# Varying a minibinder against a plant pyrroline-5-carboxylate reductase dimerisation domain

The target was a pyrroline-5-carboxylate reductase dimerisation domain-containing protein from Mesangiospermae.

Target sequence: MPNTPSAVGQAASVISLGGTATEEDGLLMDSLFGAIGRTWRANEKMFDAVSGVSGSVPAYIFMAIEALADGGVAAGLPRDLAAGLAAQTVLGAATMVVNTGKHPGQLKDDVASAGGTTIAAIHELEKGGFRGVLMNAVVAAANRSKEFSKK

Starting binder: SRAEEKAEEIIEILEEKKDELDVSEEDFDWVIDNLKEFKEEHKDDDDDSPQMLFRIDDITVLVH

Modelled complex:
């Protein structure tokens, strides 16, 4: 049973080249780890922060999908329908960011019509501090990762 | 352990795609051997083991 992004070809891999490693070494890693997802280069000192973003965030996304499905049920949907719609919609939104390379804020504006349901929902999220909560979660995970690195 | 399971999964995917990858057999085997070594080194680690962070010479790879 697949239980990681690698199993579905969606891994996020970050490669650090040390002082003796060459760009050819990096291209080799790009080729191999590109087979399981996407790759990036970063200095190893950034890896705790990277873990805060890609290491822990899948759990928050599972929680977000569950919460969206719960919202759909509260709004009158059967559970199976709400769950399927929530998962598919999160996949679609992430895919649009990855495939278009557009700023997520622009994509958000493109779907939020004047006086529509989307902007009303966005306003509820802003009232709840949605962005700050996510930022804090990432920073907390990064700080926890840093604690493990000191052991 | 989580790290062991992740390494095994990556090895399986790479082996399946070997013929599609534009890398020499020597380079491929080198990376696979290092992943197998990492898998063995973390065989008995608990679930709190670090995320998939492995090292090949002076290259470090973090996989999520």
């Amino acid at each position: 049973m697949p239980n990681t992004p690698s199993a579905v070809g969606q891994a996020a891999s970050v490669i650090s080249l040390g002082g003796t490693a060459t760009e050819e070494d990096g291209l080799l890693m790009d080729s191999l780890f590109g087979a399981i997802g996407r790759t990036w280069r970063a200095n190893e000192k950034m890896f705790d922060a990277v873990s805060g973003v890609s290491g822990s965030v899948p759990a928050y996304i599972f929680m977000a999908i569950e919460a969206l499905a719960d919202g759909g049920v509260a709004a009158g949907l059967p559970r199976d329908l709400a769950a399927g719609l929530a998962a598919q919609t999160v996949l679609g939104a992430a895919t649009m960011v990855v495939n278009t390379g557009k700023h997520p804020g622009q994509l958000k504006d493109d779907v939020a019509s004047a006086g529509g349901t989307t902007i009303a929902a966005i306003h509820e999220l802003e009232k709840g501090g949605f962005r700050g909560v996510l930022m804090n979660a990432v920073v907390a995970a990064a700080n926890r990762s840093k604690e493990f690195s000191k052991k | 352990s989580r790290a062991e399971e992740k390494a095994e999964e990556i090895i399986e995917i790479l082996e399946e795609k070997k013929d599609e990858l534009d890398v020499s057999e020597e380079d491929f085997d080198w990376v696979i051997d290092n992943l197998k070594e990492f898998k063995e080194e973390h065989k008995d680690d608990d679930d709190d083991s670090p995320q998939m962070l492995f090292r090949i010479d002076d290259i470090t790879v973090l996989v999520h």

Nothing was measured experimentally; all structures and binding effects are computational predictions.

## Variant 1

The binder received isoleucine in place of Leu21, glutamine in place of Val23 and serine in place of Asp58. Leu21 had grazed the target, Val23 met target Leu28, and Asp58 hydrogen-bonded along the target's Gly18–Thr20 loop. The changes were predicted to hurt binding. Ile21 and Gln23 added contacts, but Ser58 reached target Ala21 while losing Gly19 and its loop packing, a possible cause.

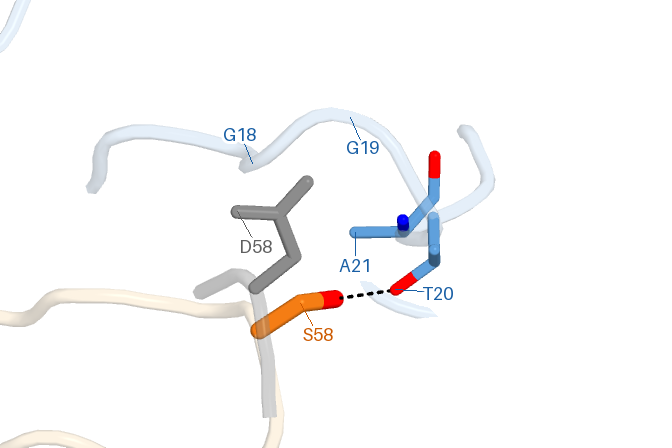
Serine in place of Asp58 beside target Gly18–Ala21, with the old side chain gray, the new orange and the target blue. Each close-up shows one of several predicted models, with close polar atoms joined by dashes; only those that persist from model to model count as bonds in the text.

## Variant 2

Next came tyrosine in place of Leu21, tryptophan in place of Asp58 and alanine in place of the loop-binding aspartate's strand neighbor Leu62, which had rested on target Phe47 and Val50. Predicted affinity fell sharply. No reliable complex emerged, so the contacts offered no explanation.

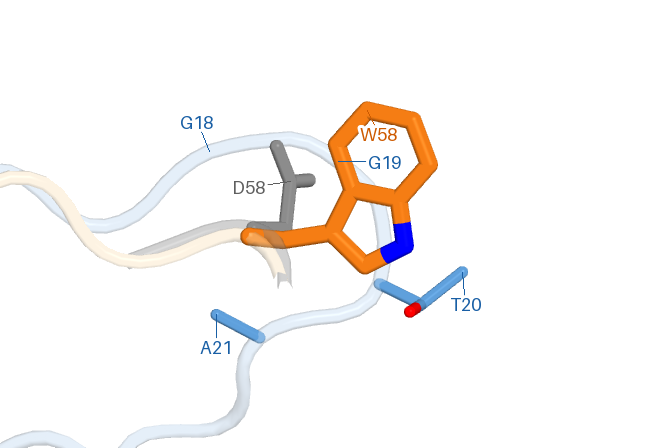
Tryptophan in place of Asp58, near target Gly18–Ala21.

## Variant 3

This variant put alanine in place of Glu9, aspartate in place of Leu62 and threonine in place of Val63. These had touched target Thr4 and Ala7, Phe47 and Val50, and Phe33, respectively. Together they were a major setback for modelled binding. Thr63 gained a hydrogen bond to target Ser13, but Asp62 lost Val50 and set a charge against Phe47, which was probably costly.

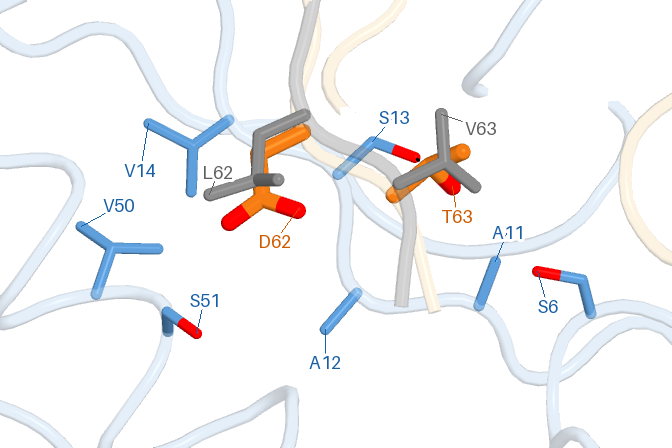
Aspartate in place of Leu62 and threonine in place of Val63, near target Ala11–Val14, Val50 and Ser51.

## Variant 4

The binder took glutamine in place of Leu14, aspartate in place of Glu25 and serine in place of Thr60. Leu14 had touched target Leu32, Thr60 lay against target Glu44 and Phe47, and Glu25 had no steady partner. The prediction was a better binder, and this became the working design. Gln14 hydrogen-bonded to the target's Leu32 backbone and Ser60 to its Glu44, both keeping hydrophobic contacts. Either bond may have helped.

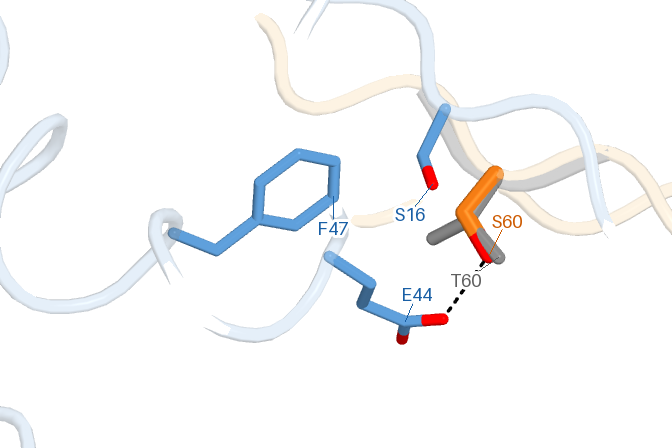
Serine in place of Thr60, with target Ser16, Glu44 and Phe47.

## Variant 5

Here the binder had proline in place of Glu9, tyrosine in place of Lys17 and leucine in place of Pro50. Glu9 had hydrogen-bonded to target Ser6 and Lys17 to the target's Ala35 backbone, while Pro50 brushed target Gly55. The variant showed much poorer computed binding. Both bonds disappeared, and proline probably strained the first helix.

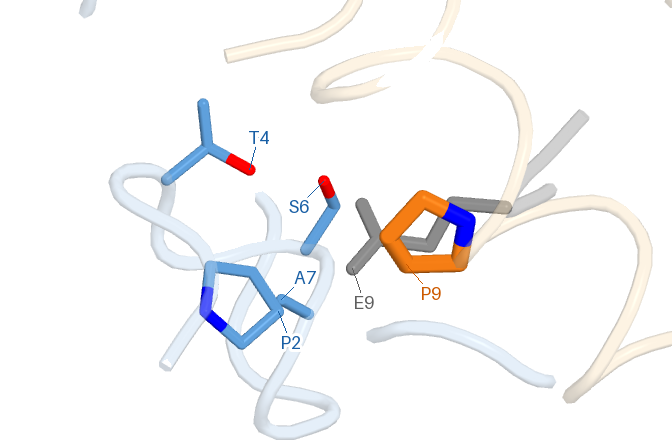
Proline in place of Glu9, near target Pro2, Thr4, Ser6 and Ala7.

## Variant 6

The same positions, with the same prior contacts, took glutamine in place of Glu9, leucine in place of Lys17 and alanine in place of Pro50. This binder was predicted to badly underperform the working design. Gln9 bonded to target Asn3 and Thr4 instead, and Leu17 touched target Ala35 without a hydrogen bond. Losing lysine's bond or proline's rigidity could explain both this result and the previous one.

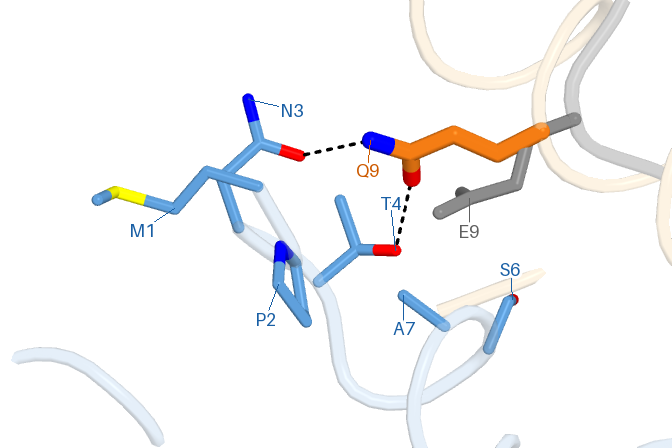
Glutamine in place of Glu9, beside target Met1–Thr4, Ser6 and Ala7.

## Variant 7

The changes were tryptophan in place of Asp27, tyrosine in place of Ile59 and arginine in place of Ser60. Asp27 had touched target Leu28, Ile59 nestled among target Leu17, Asp25 and Met29, and Ser60 bonded to target Glu44. The model suggested severe harm to binding. With no dependable arrangement to inspect, crowding by the larger side chains remained a guess.

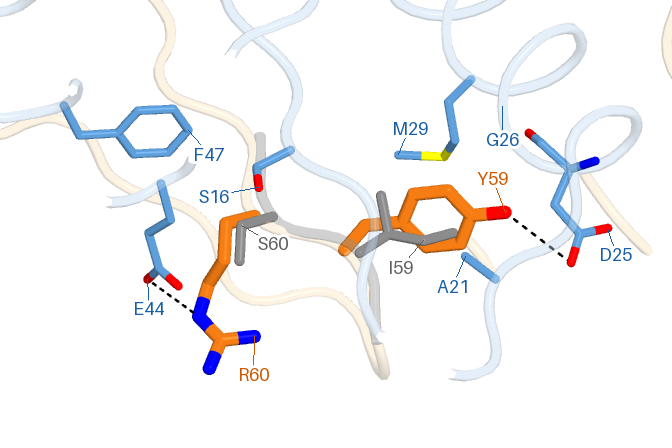
Tyrosine in place of Ile59 and arginine in place of Ser60, near target Ser16, Asp25, Met29, Glu44 and Phe47.

## Variant 8

This binder carried glycine in place of Leu35, methionine in place of Leu62 and tyrosine in place of His64. Leu35 had skimmed target Phe33, Leu62 covered target Phe47 and Val50, and His64 hydrogen-bonded to target Ser54. Computed affinity dropped. Met62 lost Val50, Tyr64 lost the Ser54 bond, and glycine may have loosened the second helix.

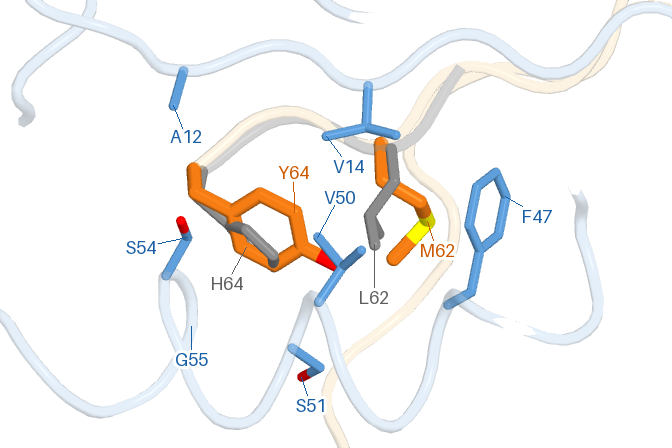
Tyrosine in place of His64 and methionine in place of Leu62, with target Phe47, Val50 and Ser54.

## Variant 9

The binder's strands received tyrosine in place of Leu53, alanine in place of Ser60 and alanine in place of Val61. Leu53 and Ser60 had touched target Phe47, and Val61 target Ile15, Met29 and Phe33. This was a large predicted setback. No convincing complex formed, though two alanines plausibly left the pairing strand underpacked.

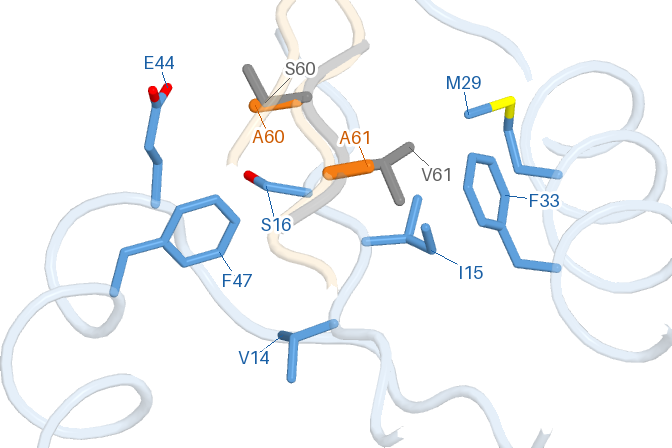
Alanine in place of both Ser60 and Val61, near target Ile15, Met29, Phe33, Glu44 and Phe47.

## Variant 10

Next were methionine in place of Ile10, leucine in place of Phe28 and asparagine in place of Leu53. These had rested on target Phe33 and Ile36, Leu32, and Phe47, respectively. The model indicated a far poorer binder than the working design. Met10 and Asn53 kept their partners, but binder Leu28 scarcely reached target Leu32. Thinner hydrophobic packing was a likely contributor.

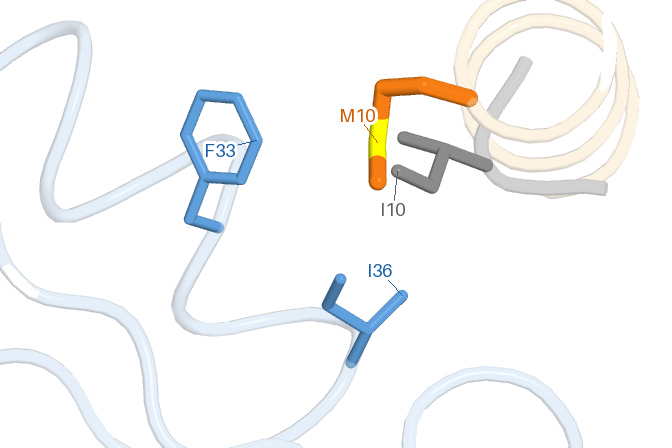
Methionine in place of Ile10, with target Phe33 and Ile36.

## Variant 11

This variant had phenylalanine in place of Glu9, tyrosine in place of Arg55 and isoleucine in place of Val61. Glu9 had bonded to target Ser6, Arg55 formed a salt bridge with target Glu44, and Val61 met target Ile15, Met29 and Phe33. It showed poorer predicted binding. Phe9 lay along the target's N-terminus and Ile61 kept its partners, leaving the lost salt bridge a leading suspect.

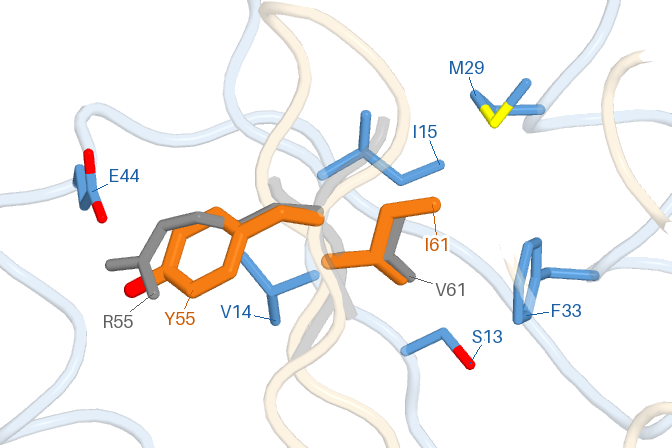
Isoleucine in place of Val61 and tyrosine in place of Arg55, with target Ile15, Met29, Phe33 and Glu44.

## Variant 12

The binder took arginine in place of Gln14, isoleucine in place of Leu21 and phenylalanine in place of His64. Gln14 and Leu21 had contacted target Leu32, and His64 the target's Val50–Gly55 stretch. In the model it fell far short of the working design. Phe64 added packing on target Ala12 and Ile21 shifted to target Ala35, but Arg14 found no steady partner. Releasing Leu32 probably mattered.

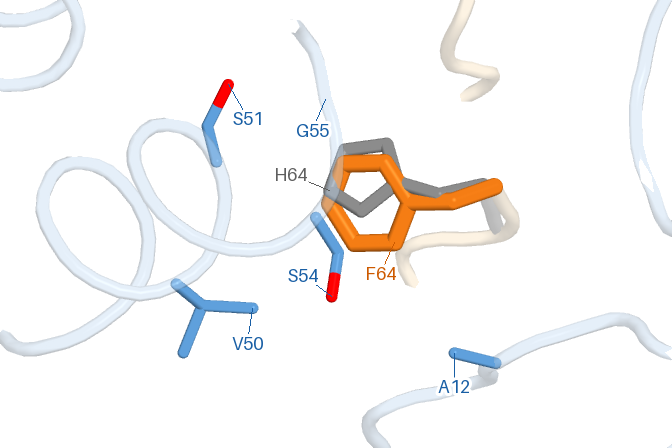
Phenylalanine in place of His64, among target Ala12, Val50, Ser51, Ser54 and Gly55.

## Variant 13

Here were tyrosine in place of Glu9, isoleucine in place of Leu21 and asparagine in place of Asp58, which had engaged target Ser6, Leu32 and Gly18–Thr20, respectively. The combination was predicted to weaken binding. Tyr9 and Ile21 broadened their contacts, but Asn58 lost the bonds to the target's Gly19 and Thr20 backbone. That loop may prefer a carboxylate.

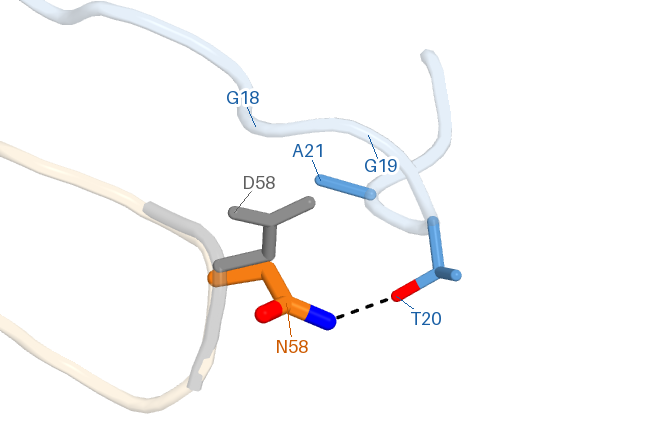
Asparagine in place of Asp58, beside target Gly18–Ala21.

## Variant 14

The changes were threonine in place of Arg2, tryptophan in place of Ile10 and serine in place of Leu21. Arg2 had no regular partner, Ile10 met target Phe33 and Ile36, and Leu21 target Leu32. Modelled affinity fell steeply. Ser21 nearly lost contact, and Trp10 kept its partners but perhaps displaced the helix, since binder Glu9 and Ile13 each lost a contact.

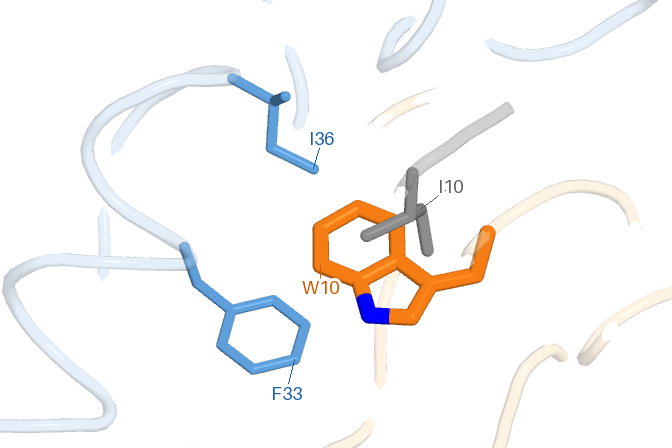
Tryptophan in place of Ile10, against target Phe33 and Ile36.

## Variant 15

This binder carried isoleucine in place of Glu9, glutamate in place of Gln51 and phenylalanine in place of His64. These had hydrogen-bonded to target Ser6, Ser51 and Ser54, respectively. The set was a predicted improvement and became the working design. Glu51 kept its bond, Ile9 lay against target Ser6 and Ala7, and Phe64 added packing on target Ala12. Nonpolar contact may have outweighed the two lost bonds, though Phe64 had not rescued variant 12.

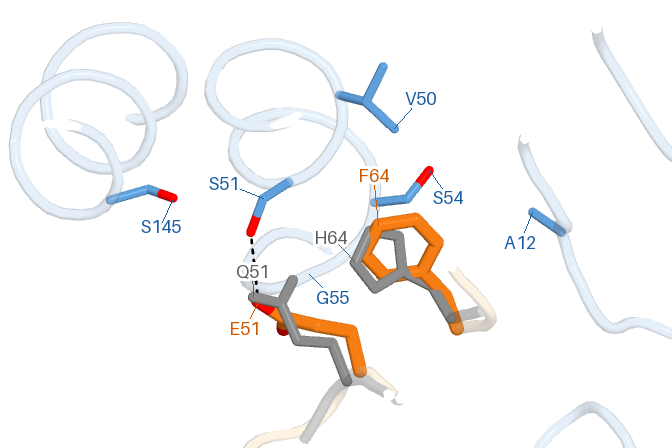
Phenylalanine in place of His64 and glutamate in place of Gln51, with target Ala12, Val50, Ser51 and Ser54.

## Variant 16

Next came methionine in place of Lys6, isoleucine in place of Leu21 and threonine in place of Asp48. Lys6 had bonded to target Thr4, Leu21 touched target Leu32, and Asp48 lacked a steady partner. The prediction was roughly on par with the working design, which was retained. Ile21 added target Ser31 and Ala35, perhaps offsetting the lost Thr4 bond.

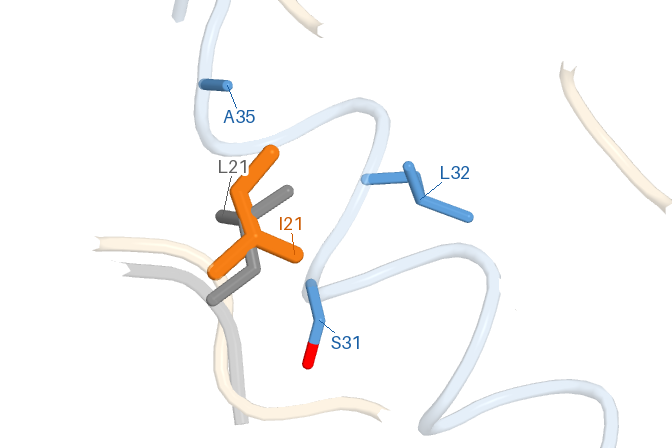
Isoleucine in place of Leu21, with target Ser31, Leu32 and Ala35.

## Variant 17

The binder received tryptophan in place of Asp27, isoleucine in place of Leu53 and isoleucine in place of Ser60. These had contacted target Leu28, Phe47, and both Glu44 and Phe47, respectively. The variant showed far poorer computed binding. Trp27 gained contacts, but apparently pushed binder Trp30 and Val31 off target Leu28. Ile53 lost Phe47 and Ile60 could not bond to Glu44, so each change may have contributed.

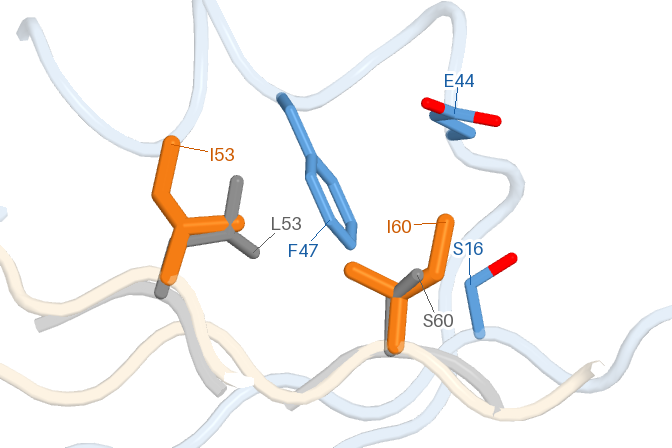
Isoleucine in place of both Ser60 and Leu53, near target Ser16, Glu44 and Phe47.

## What the target wants

The best design was variant 15, which included variant 4's changes and was predicted to bind far better than the start.

Final binder: SRAEEKAEIIIEIQEEKKDELDVSDEDFDWVIDNLKEFKEEHKDDDDDSPEMLFRIDDISVLVF

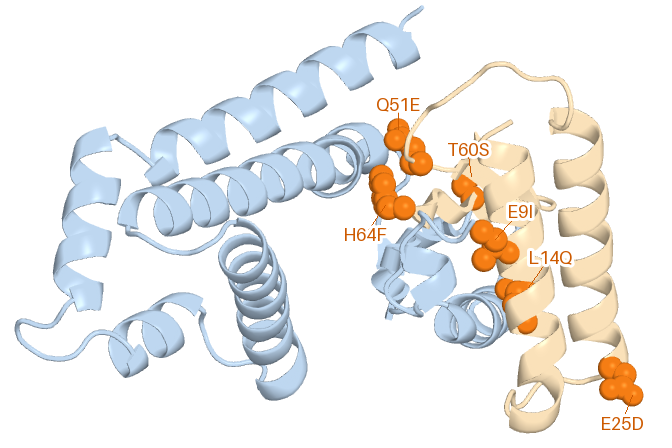
The final complex, target pale blue and binder pale orange, with changed side chains as orange spheres.

Changes always came in threes, so individual preferences are inferences. The predictions favored a binder strand, positions 58–64, paired with target Ala12–Gly18. It carried aspartate at 58 for the loop, serine at 60 for target Glu44, aliphatic residues at 59 and 61–63, and phenylalanine at 64. Alongside, binder Leu53 covered target Phe47 and binder Arg55 paired with target Glu44.

Against target Leu28–Ile36, the predictions favored hydrophobic binder residues at 10, 13, 21, 28 and 31, with Gln14 and Lys17 bonding to the backbone. Binder Ile9 suited the target's N-terminal segment. They disfavored combinations containing bulky residues at binder positions 10, 27 or 58–60, charge at 62, proline or glycine within the helices, or loss of Lys17, Leu53, Arg55 or Asp58.